# A nanobody on the terminal helix of a PTS EIIB domain

The surface this nanobody covered was mainly the last helix of a PTS EIIB type-2 domain-containing protein from Lacticaseibacillus, together with the strand beside it and the acidic end of the chain. Every structure and outcome here was computed, and none was measured at the bench.

Target sequence: MQILTVCGAGVGTSLMEKMFAEQILSAAGINATVDNADITSATPDDYDIVLTTSTFADMLPASSATIIVQDNIMDRNALQTKLLAAVATVED

Starting nanobody, numbered sequentially along the chain: QVQLQESGGGLVQPGGSLRLSCAASGRTSSALVNSWFRQAPGKEREFVATASRSESRAFYADSVQGRFTVSRDNAKNTVYLQMNSLKPEDTAVYYCAIVNPPEKGNLEIYWGQGTQVTVSS

Folding the sequences together gives this model.
């Protein structure tokens, strides 16, 4: 399972999303690789799931990846809800 | 749009069992994935269980592993959470969520209204 976090400004935002995603997946016992990138280098076709914000979701190239839009990166409960549902969609 | 209705909650003694139902209706091509979450008073919503639409894969939180089982009846568009060996710590509002991804693009998640489960003597 390959997951990409995408931001458009600074390393900290997508790195924080990556850290939160890794914690959530580990707590659920899910094996996945989480990478981070900025919007200019994002390659969503290489991934099963892409986590980003509403601003950058519209800028992503078309892909088969499942897109999670999370505008408040600090809302870990919302991220957990969306991420675990997306993993189940991909695993099917 | 999809509408979800949870049912089957209630008051039960420790060690007891309950079976929650989550029925999907409205505009749906199919319920692809069903998840259960719960939220106790004063706590954040937490993951409980997820089952794939094929039912070949299921994921459970450590706190419920071995006690809770997800199942589904595709003919009724209904998913179930069988809860056994209930503990007071399981007291929460239980939410059903269904993922219905659009053709390419963003994930759509539909949430139910919640059903109260209370485990107390």

At the outset, the binder's framework residues F37, F47 and W111 lay against target T81 and L84. CDR2 met target E91 and D92, while CDR3 spanned the helix and the strand at target T66 and I67. Each step mutated the baseline, meaning the best design up to that point.

## Step 1: L32->G/K104->Y/L107->S/I109->D

Grafting L32->G/K104->Y/L107->S/I109->D onto the baseline left its predicted grip about the same, so nothing was kept. In CDR3, Y104 picked up target I67, and D109 replaced packing on target K82 with a salt bridge. However, S107 gave up the leucine's packing and its backbone hydrogen bond to the strand. The pose shifted, and gains and losses may have cancelled.

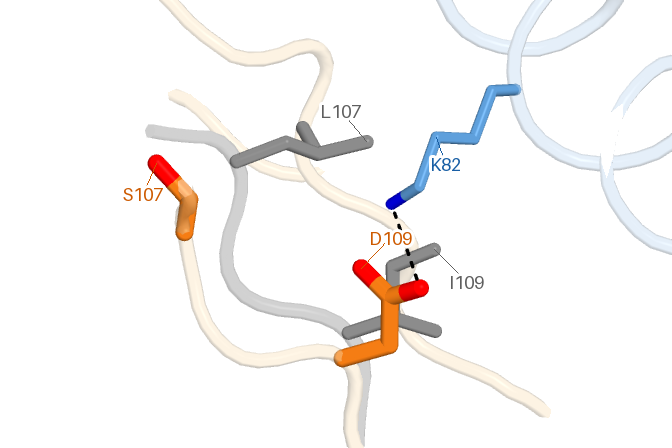
L107->S and I109->D near target K82, with the old binder laid onto the new pose; old side chains are gray, new ones orange and target residues blue. Each close-up shows one of several predicted models, with close polar atoms joined by dashes; the text counts only contacts that most of the models share.

## Step 2: S52->E

Put simply, S52->E made the binder stick less tightly in the prediction, and no reliable pose emerged. This CDR2 serine had only grazed target A88 and D92. A longer, negative side chain was probably unwelcome so close to the target's acidic end.

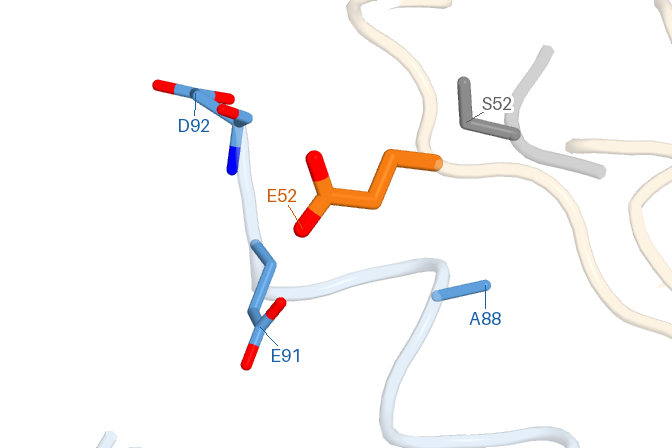
S52->E with target A88, E91 and D92.

## Step 3: R57->K/G105->F/I109->D

With R57->K/G105->F/I109->D, predicted binding weakened and the binder's placement became uncertain. Binder R57 had paired with target E91, I109 had packed on target K82, and G105 had lain close to the strand. A phenylalanine may not have fitted there, but the mutations were not separated.

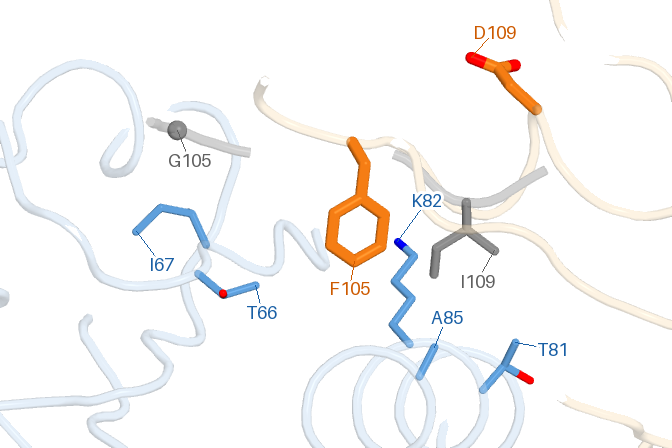
G105->F and I109->D, laid onto the earlier pose, with target T66, I67, T81, K82 and A85.

## Step 4: V99->K

V99->K registered as a possible affinity loss, with no dependable modelled pose. The CDR3 valine had rested on target A85, a small nonpolar patch of the helix that would offer little to compensate a buried charge.

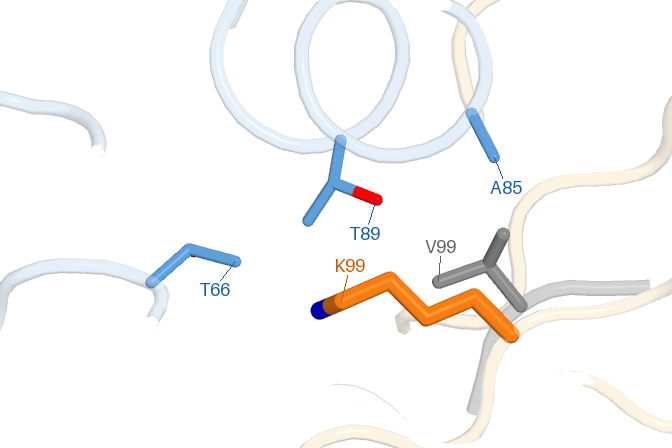
V99->K with target T66, A85 and T89.

## Step 5: R53->S/R57->E/F59->L

Adding R53->S/R57->E/F59->L loosened the predicted grip and left the pose unresolved. Together they removed CDR2's salt bridges to target D92 and E91, put an acid near those acids, and shrank the side chain covering target I30. Any of these could have contributed.

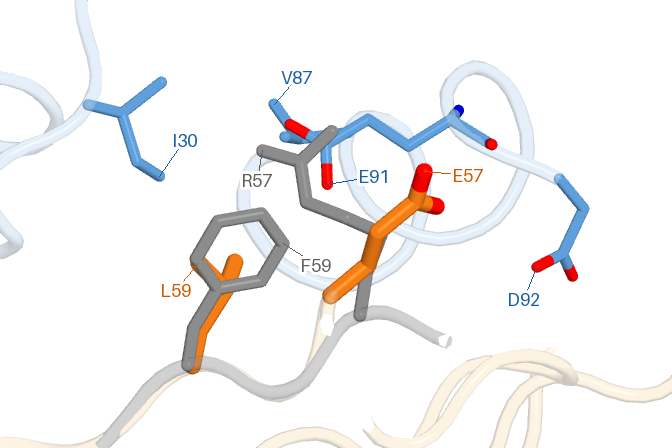
F59->L and R57->E with target I30, V87, E91 and D92.

## Step 6: R53->T/R57->N/V99->Q

R53->T/R57->N/V99->Q gave a binder expected to stick less tightly, again without a trustworthy pose. Both arginines facing the acidic end were gone, and a polar amide replaced the valine on target A85. The loss could not be assigned to one change.

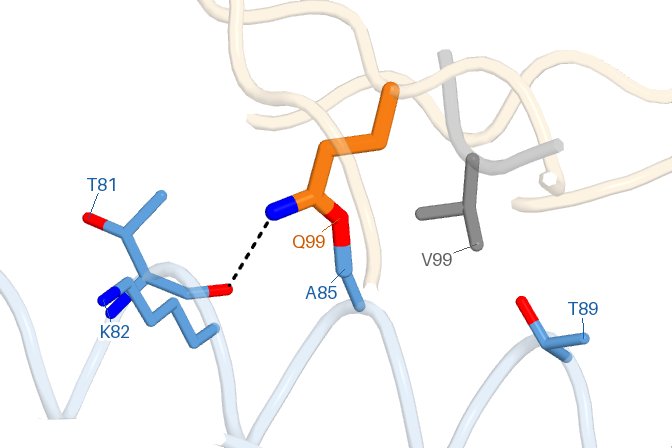
V99->Q with target T81, K82, A85 and T89.

## Step 7: R57->Y

With R57->Y, predicted binding held roughly steady, and the baseline stayed. The tyrosine merely brushed target V90 and D92, while binder L32 gained target T89. The salt bridges from binder positions 57 and 53 both disappeared, suggesting that neither was essential.

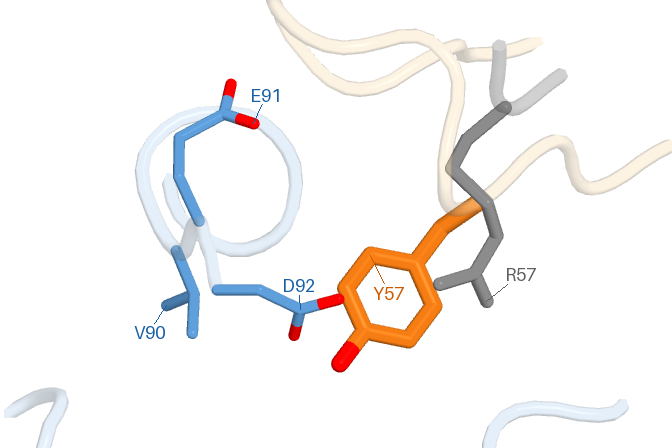
R57->Y with target V90, E91 and D92.

## Step 8: S56->R

S56->R came out as a possible affinity gain in the model and became the baseline. The CDR2 serine had made no lasting contact, and the arginine only just reached target D92. Binder F59 took up target A88 as V33 left it, and R53 lost its salt bridge. Extra positive charge near the acidic end may have helped, though the contacts did not clearly explain the gain.

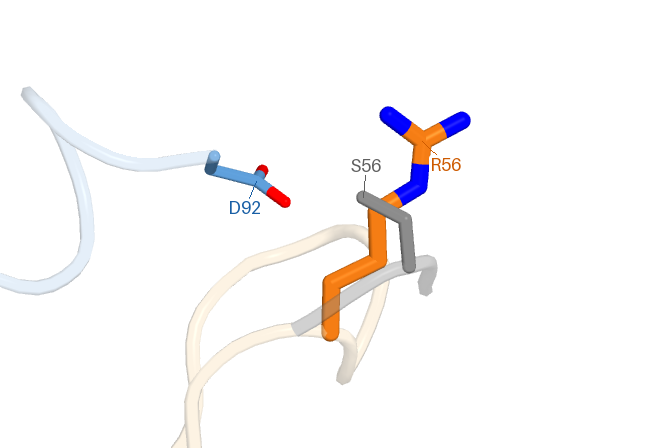
S56->R with target D92.

## Step 9: S54->P/R57->D

Introducing S54->P/R57->D greatly loosened the predicted grip, leaving no credible pose. Binder S54 had hydrogen-bonded to target D92 through both backbone and side chain, and proline can donate neither bond. Aspartate at 57 also put a negative charge beside target E91. Either or both could have been responsible.

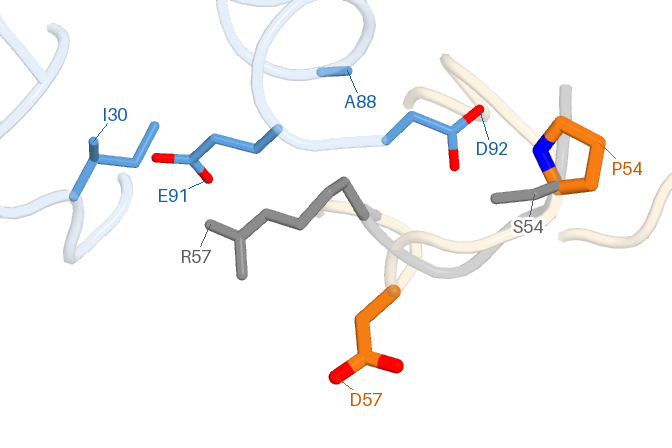
R57->D and S54->P, laid onto the earlier pose, with target I30, A88, E91 and D92.

## Step 10: L107->E

In short, L107->E left the binder predicted to stick much as before, and it was not kept. The glutamate still packed on target K82 but lost the leucine's contact with A86 and formed no salt bridge. Binder V99 gained target T81, while G105 lost a backbone hydrogen bond to target I67.

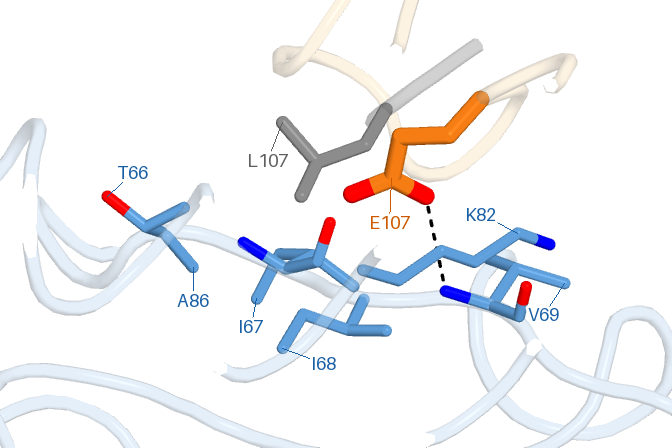
L107->E with target T66, I67, I68, V69, K82 and A86.

## Step 11: S52->I/R53->G/R56->K/R57->V

With S52->I/R53->G/R56->K/R57->V, predicted binding weakened sharply and no convincing pose remained. By now binder S52 packed on target A88 and hydrogen-bonded to D92, a bond isoleucine's side chain could not supply. That was one plausible cause, but three CDR2 arginines were replaced at the same time.

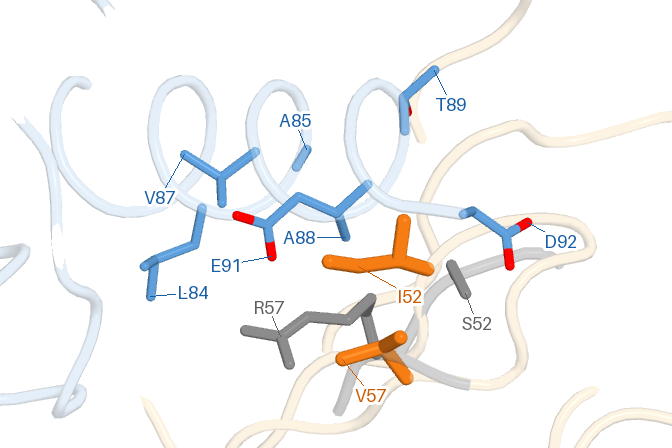
S52->I and R57->V, laid onto the earlier pose, with target L84, A85, V87, A88, T89, E91 and D92.

## Step 12: R57->V

R57->V alone showed a possible gain in computed affinity and was carried forward. The valine gave up the salt bridge to target E91, kept the packing on A88 and E91, and added D92. Compact packing apparently served this position better than a long charged side chain. The valine was therefore unlikely to have caused the previous step's loss by itself.

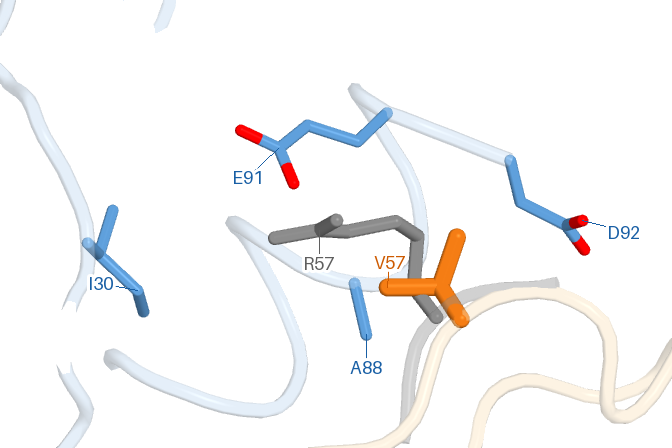
R57->V with target I30, A88, E91 and D92.

## Step 13: L32->Y/L107->E

Grafting L32->Y/L107->E onto the baseline improved its predicted grip, and both were kept. CDR1 position 32 made no persistent contact before or after, and position 107 still packed on target K82. The new contacts came from the framework: F37 on target Q80, F47 on A28 and W111 on N77. L107->E had been neutral on an earlier baseline, so the tyrosine may have acted indirectly, but it was never tested alone.

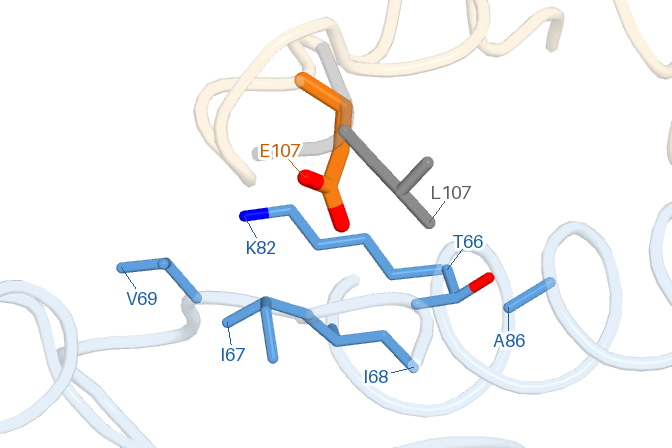
L107->E with target T66, I67, I68, V69, K82 and A86.

## Step 14: R53->A/P101->F/I109->L

R53->A/P101->F/I109->L made the binder stick more tightly in the prediction and became the baseline. Where the CDR3 proline had made no steady contact, F101 spanned target T66, A85 and A86, bridging strand and helix. L109 kept the isoleucine's partners, and A53, like the arginine, hardly touched target D92. Binder E107 now formed a salt bridge with target K82, packed on I68 and hydrogen-bonded to the V69 backbone. The ring was an attractive explanation, though its share was not isolated.

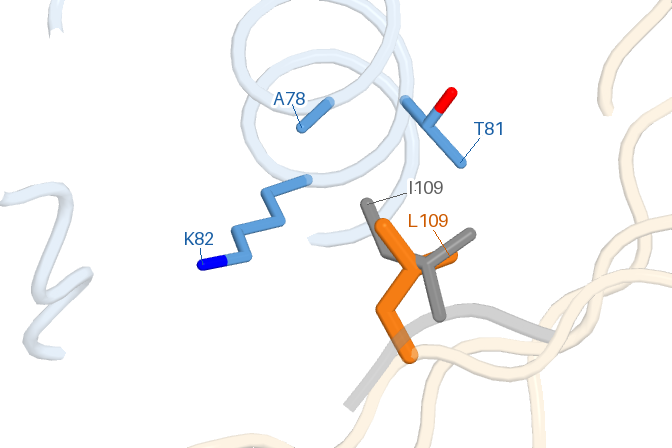
I109->L with target A78, T81 and K82.

## Step 15: F59->L/A97->Y/F101->V

With F59->L/A97->Y/F101->V, predicted binding fell steeply and the pose could not be trusted. Two aromatic contacts were cut back at once, F59 on target I30, V87 and A88, and F101 between strand and helix. A bulky tyrosine also replaced an alanine lying just short of target T81. Lost packing and crowding were both plausible.

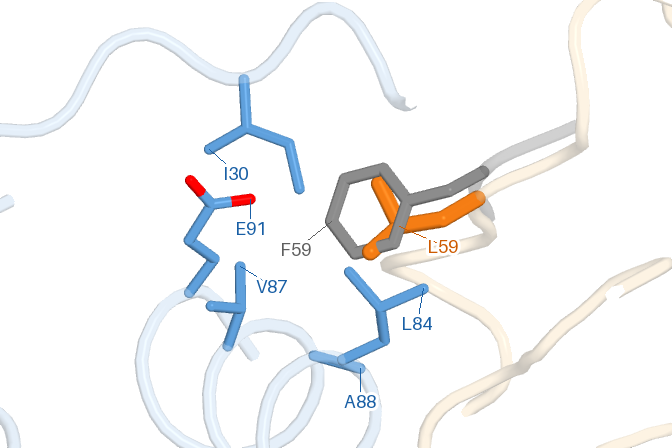
F59->L with target I30, L84, V87, A88 and E91.

## Step 16: A31->R

A31->R appeared to make little difference to predicted affinity, and the baseline stood. Neither side chain at this CDR1 position held a contact with the target.

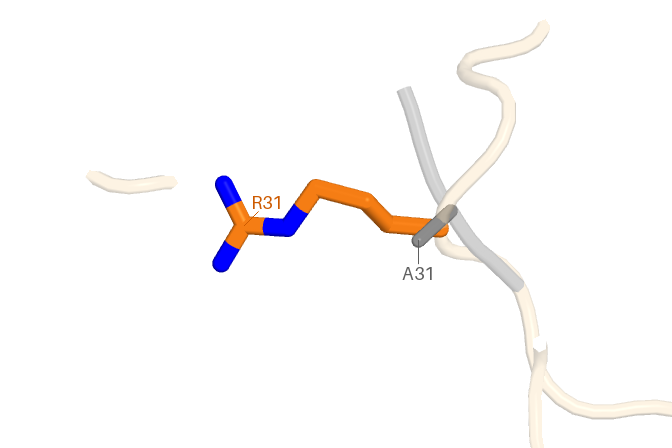
A31->R, with no target residue close enough to be drawn.

## Step 17: V99->L

Putting V99->L into the baseline loosened its predicted grip. The leucine kept target A85 but traded T81 for K82, and binder F37, T50 and L109 each lost a helix contact. Lysine and glutamine at 99 had also appeared in designs predicted to be weaker, so the site probably had little room for anything longer than valine.

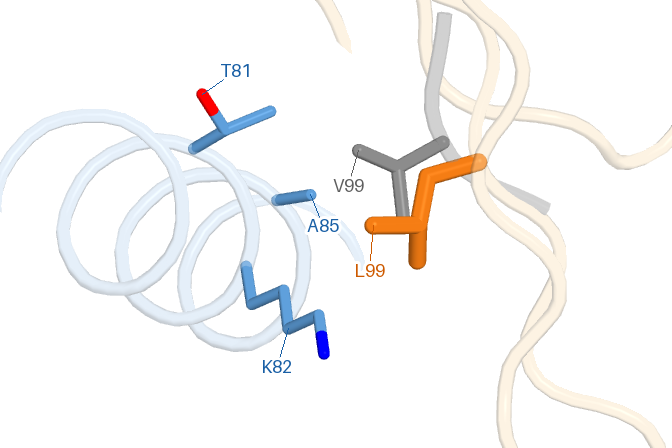
V99->L with target T81, K82 and A85.

## Step 18: S54->A/L109->M

S54->A/L109->M left the binder expected to stick less tightly. A54 kept the backbone hydrogen bond to target D92 but lost the hydroxyl's, and new bonds from binder R56 to D92 evidently did not compensate. M109 touched the same residues as leucine, while binder F37 and W111 lost target N77. The missing hydroxyl was a suspect, although the methionine could not be excluded.

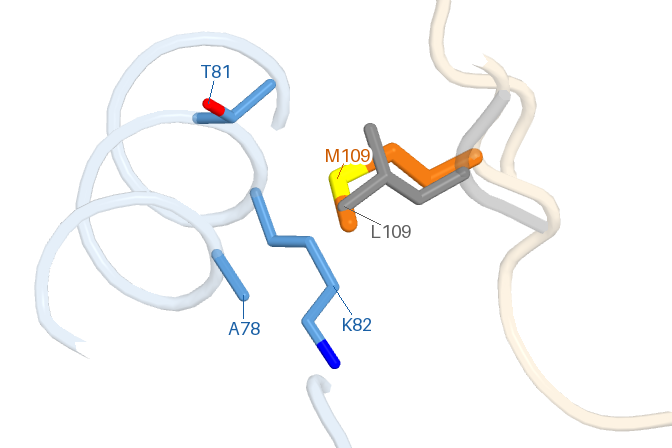
L109->M with target A78, T81 and K82.

## Step 19: A31->R/V33->A/A58->V/N100->I

With A31->R/V33->A/A58->V/N100->I, predicted binding improved, and all four were kept. R31 now hydrogen-bonded to target T66 and packed on T89, which binder F101 also reached. A33 stayed on target A85, and positions 58 and 100 remained without steady contacts. Since A31->R alone had changed little, its companions presumably mattered, perhaps by letting the loops settle differently.

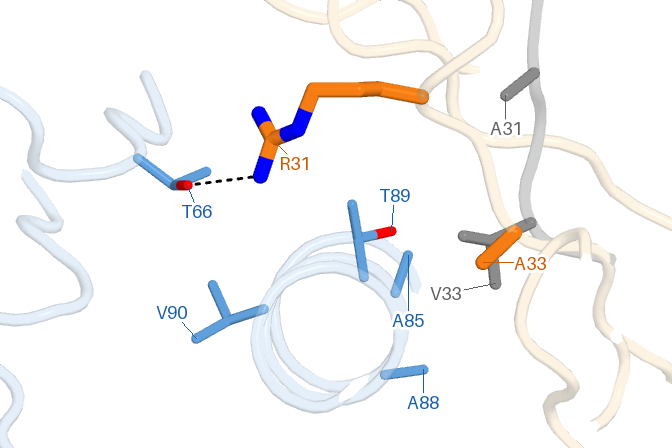
V33->A and A31->R with target T66, A85, A88, T89 and V90.

## What the target wants from a binder

The design from step 19 was the best overall, with a confidently modelled interface and far better predicted binding than the start. It accumulated the mutations of steps 8, 12, 13, 14 and 19.

Final sequence: QVQLQESGGGLVQPGGSLRLSCAASGRTSSRYANSWFRQAPGKEREFVATASASERVVFYADSVQGRFTVSRDNAKNTVYLQMNSLKPEDTAVYYCAIVIFPEKGNEELYWGQGTQVTVSS

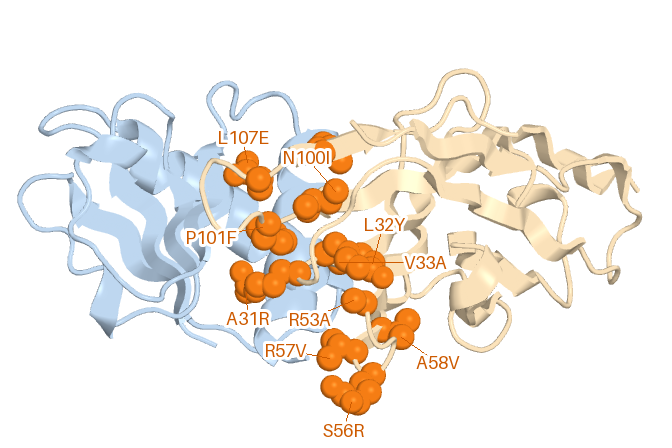
The whole final complex, with the target pale blue, the binder pale orange and side chains that differ from the start as orange spheres.

The predictions favored nonpolar cover along the helix. Binder F37 and F47 covered target Q80, T81 and L84, L109 lay on A78, T81 and K82, and a compact valine at 99 suited T81 and A85. Aromatic rings occupied both flanks, F59 toward target I30 and F101 toward T66, though neither was tested alone.

At the acidic end, the favored arrangement was small hydrogen-bonding serines at binder 52 and 54, arginine at 56 pairing with target D92, and valine at 57. The original salt bridges from 53 and 57 were dispensable. Along the strand, binder E107 linked target K82 to the V69 backbone and R31 reached target T66, but each was kept only alongside other mutations.

The predictions argued most directly against an acid at binder 52 and a longer or charged side chain at 99. With less certainty, since these came in combinations, they also disfavored an acid at 57, losing the serine at 54, shrinking the rings at 59 and 101, and adding bulk at 97 or 105.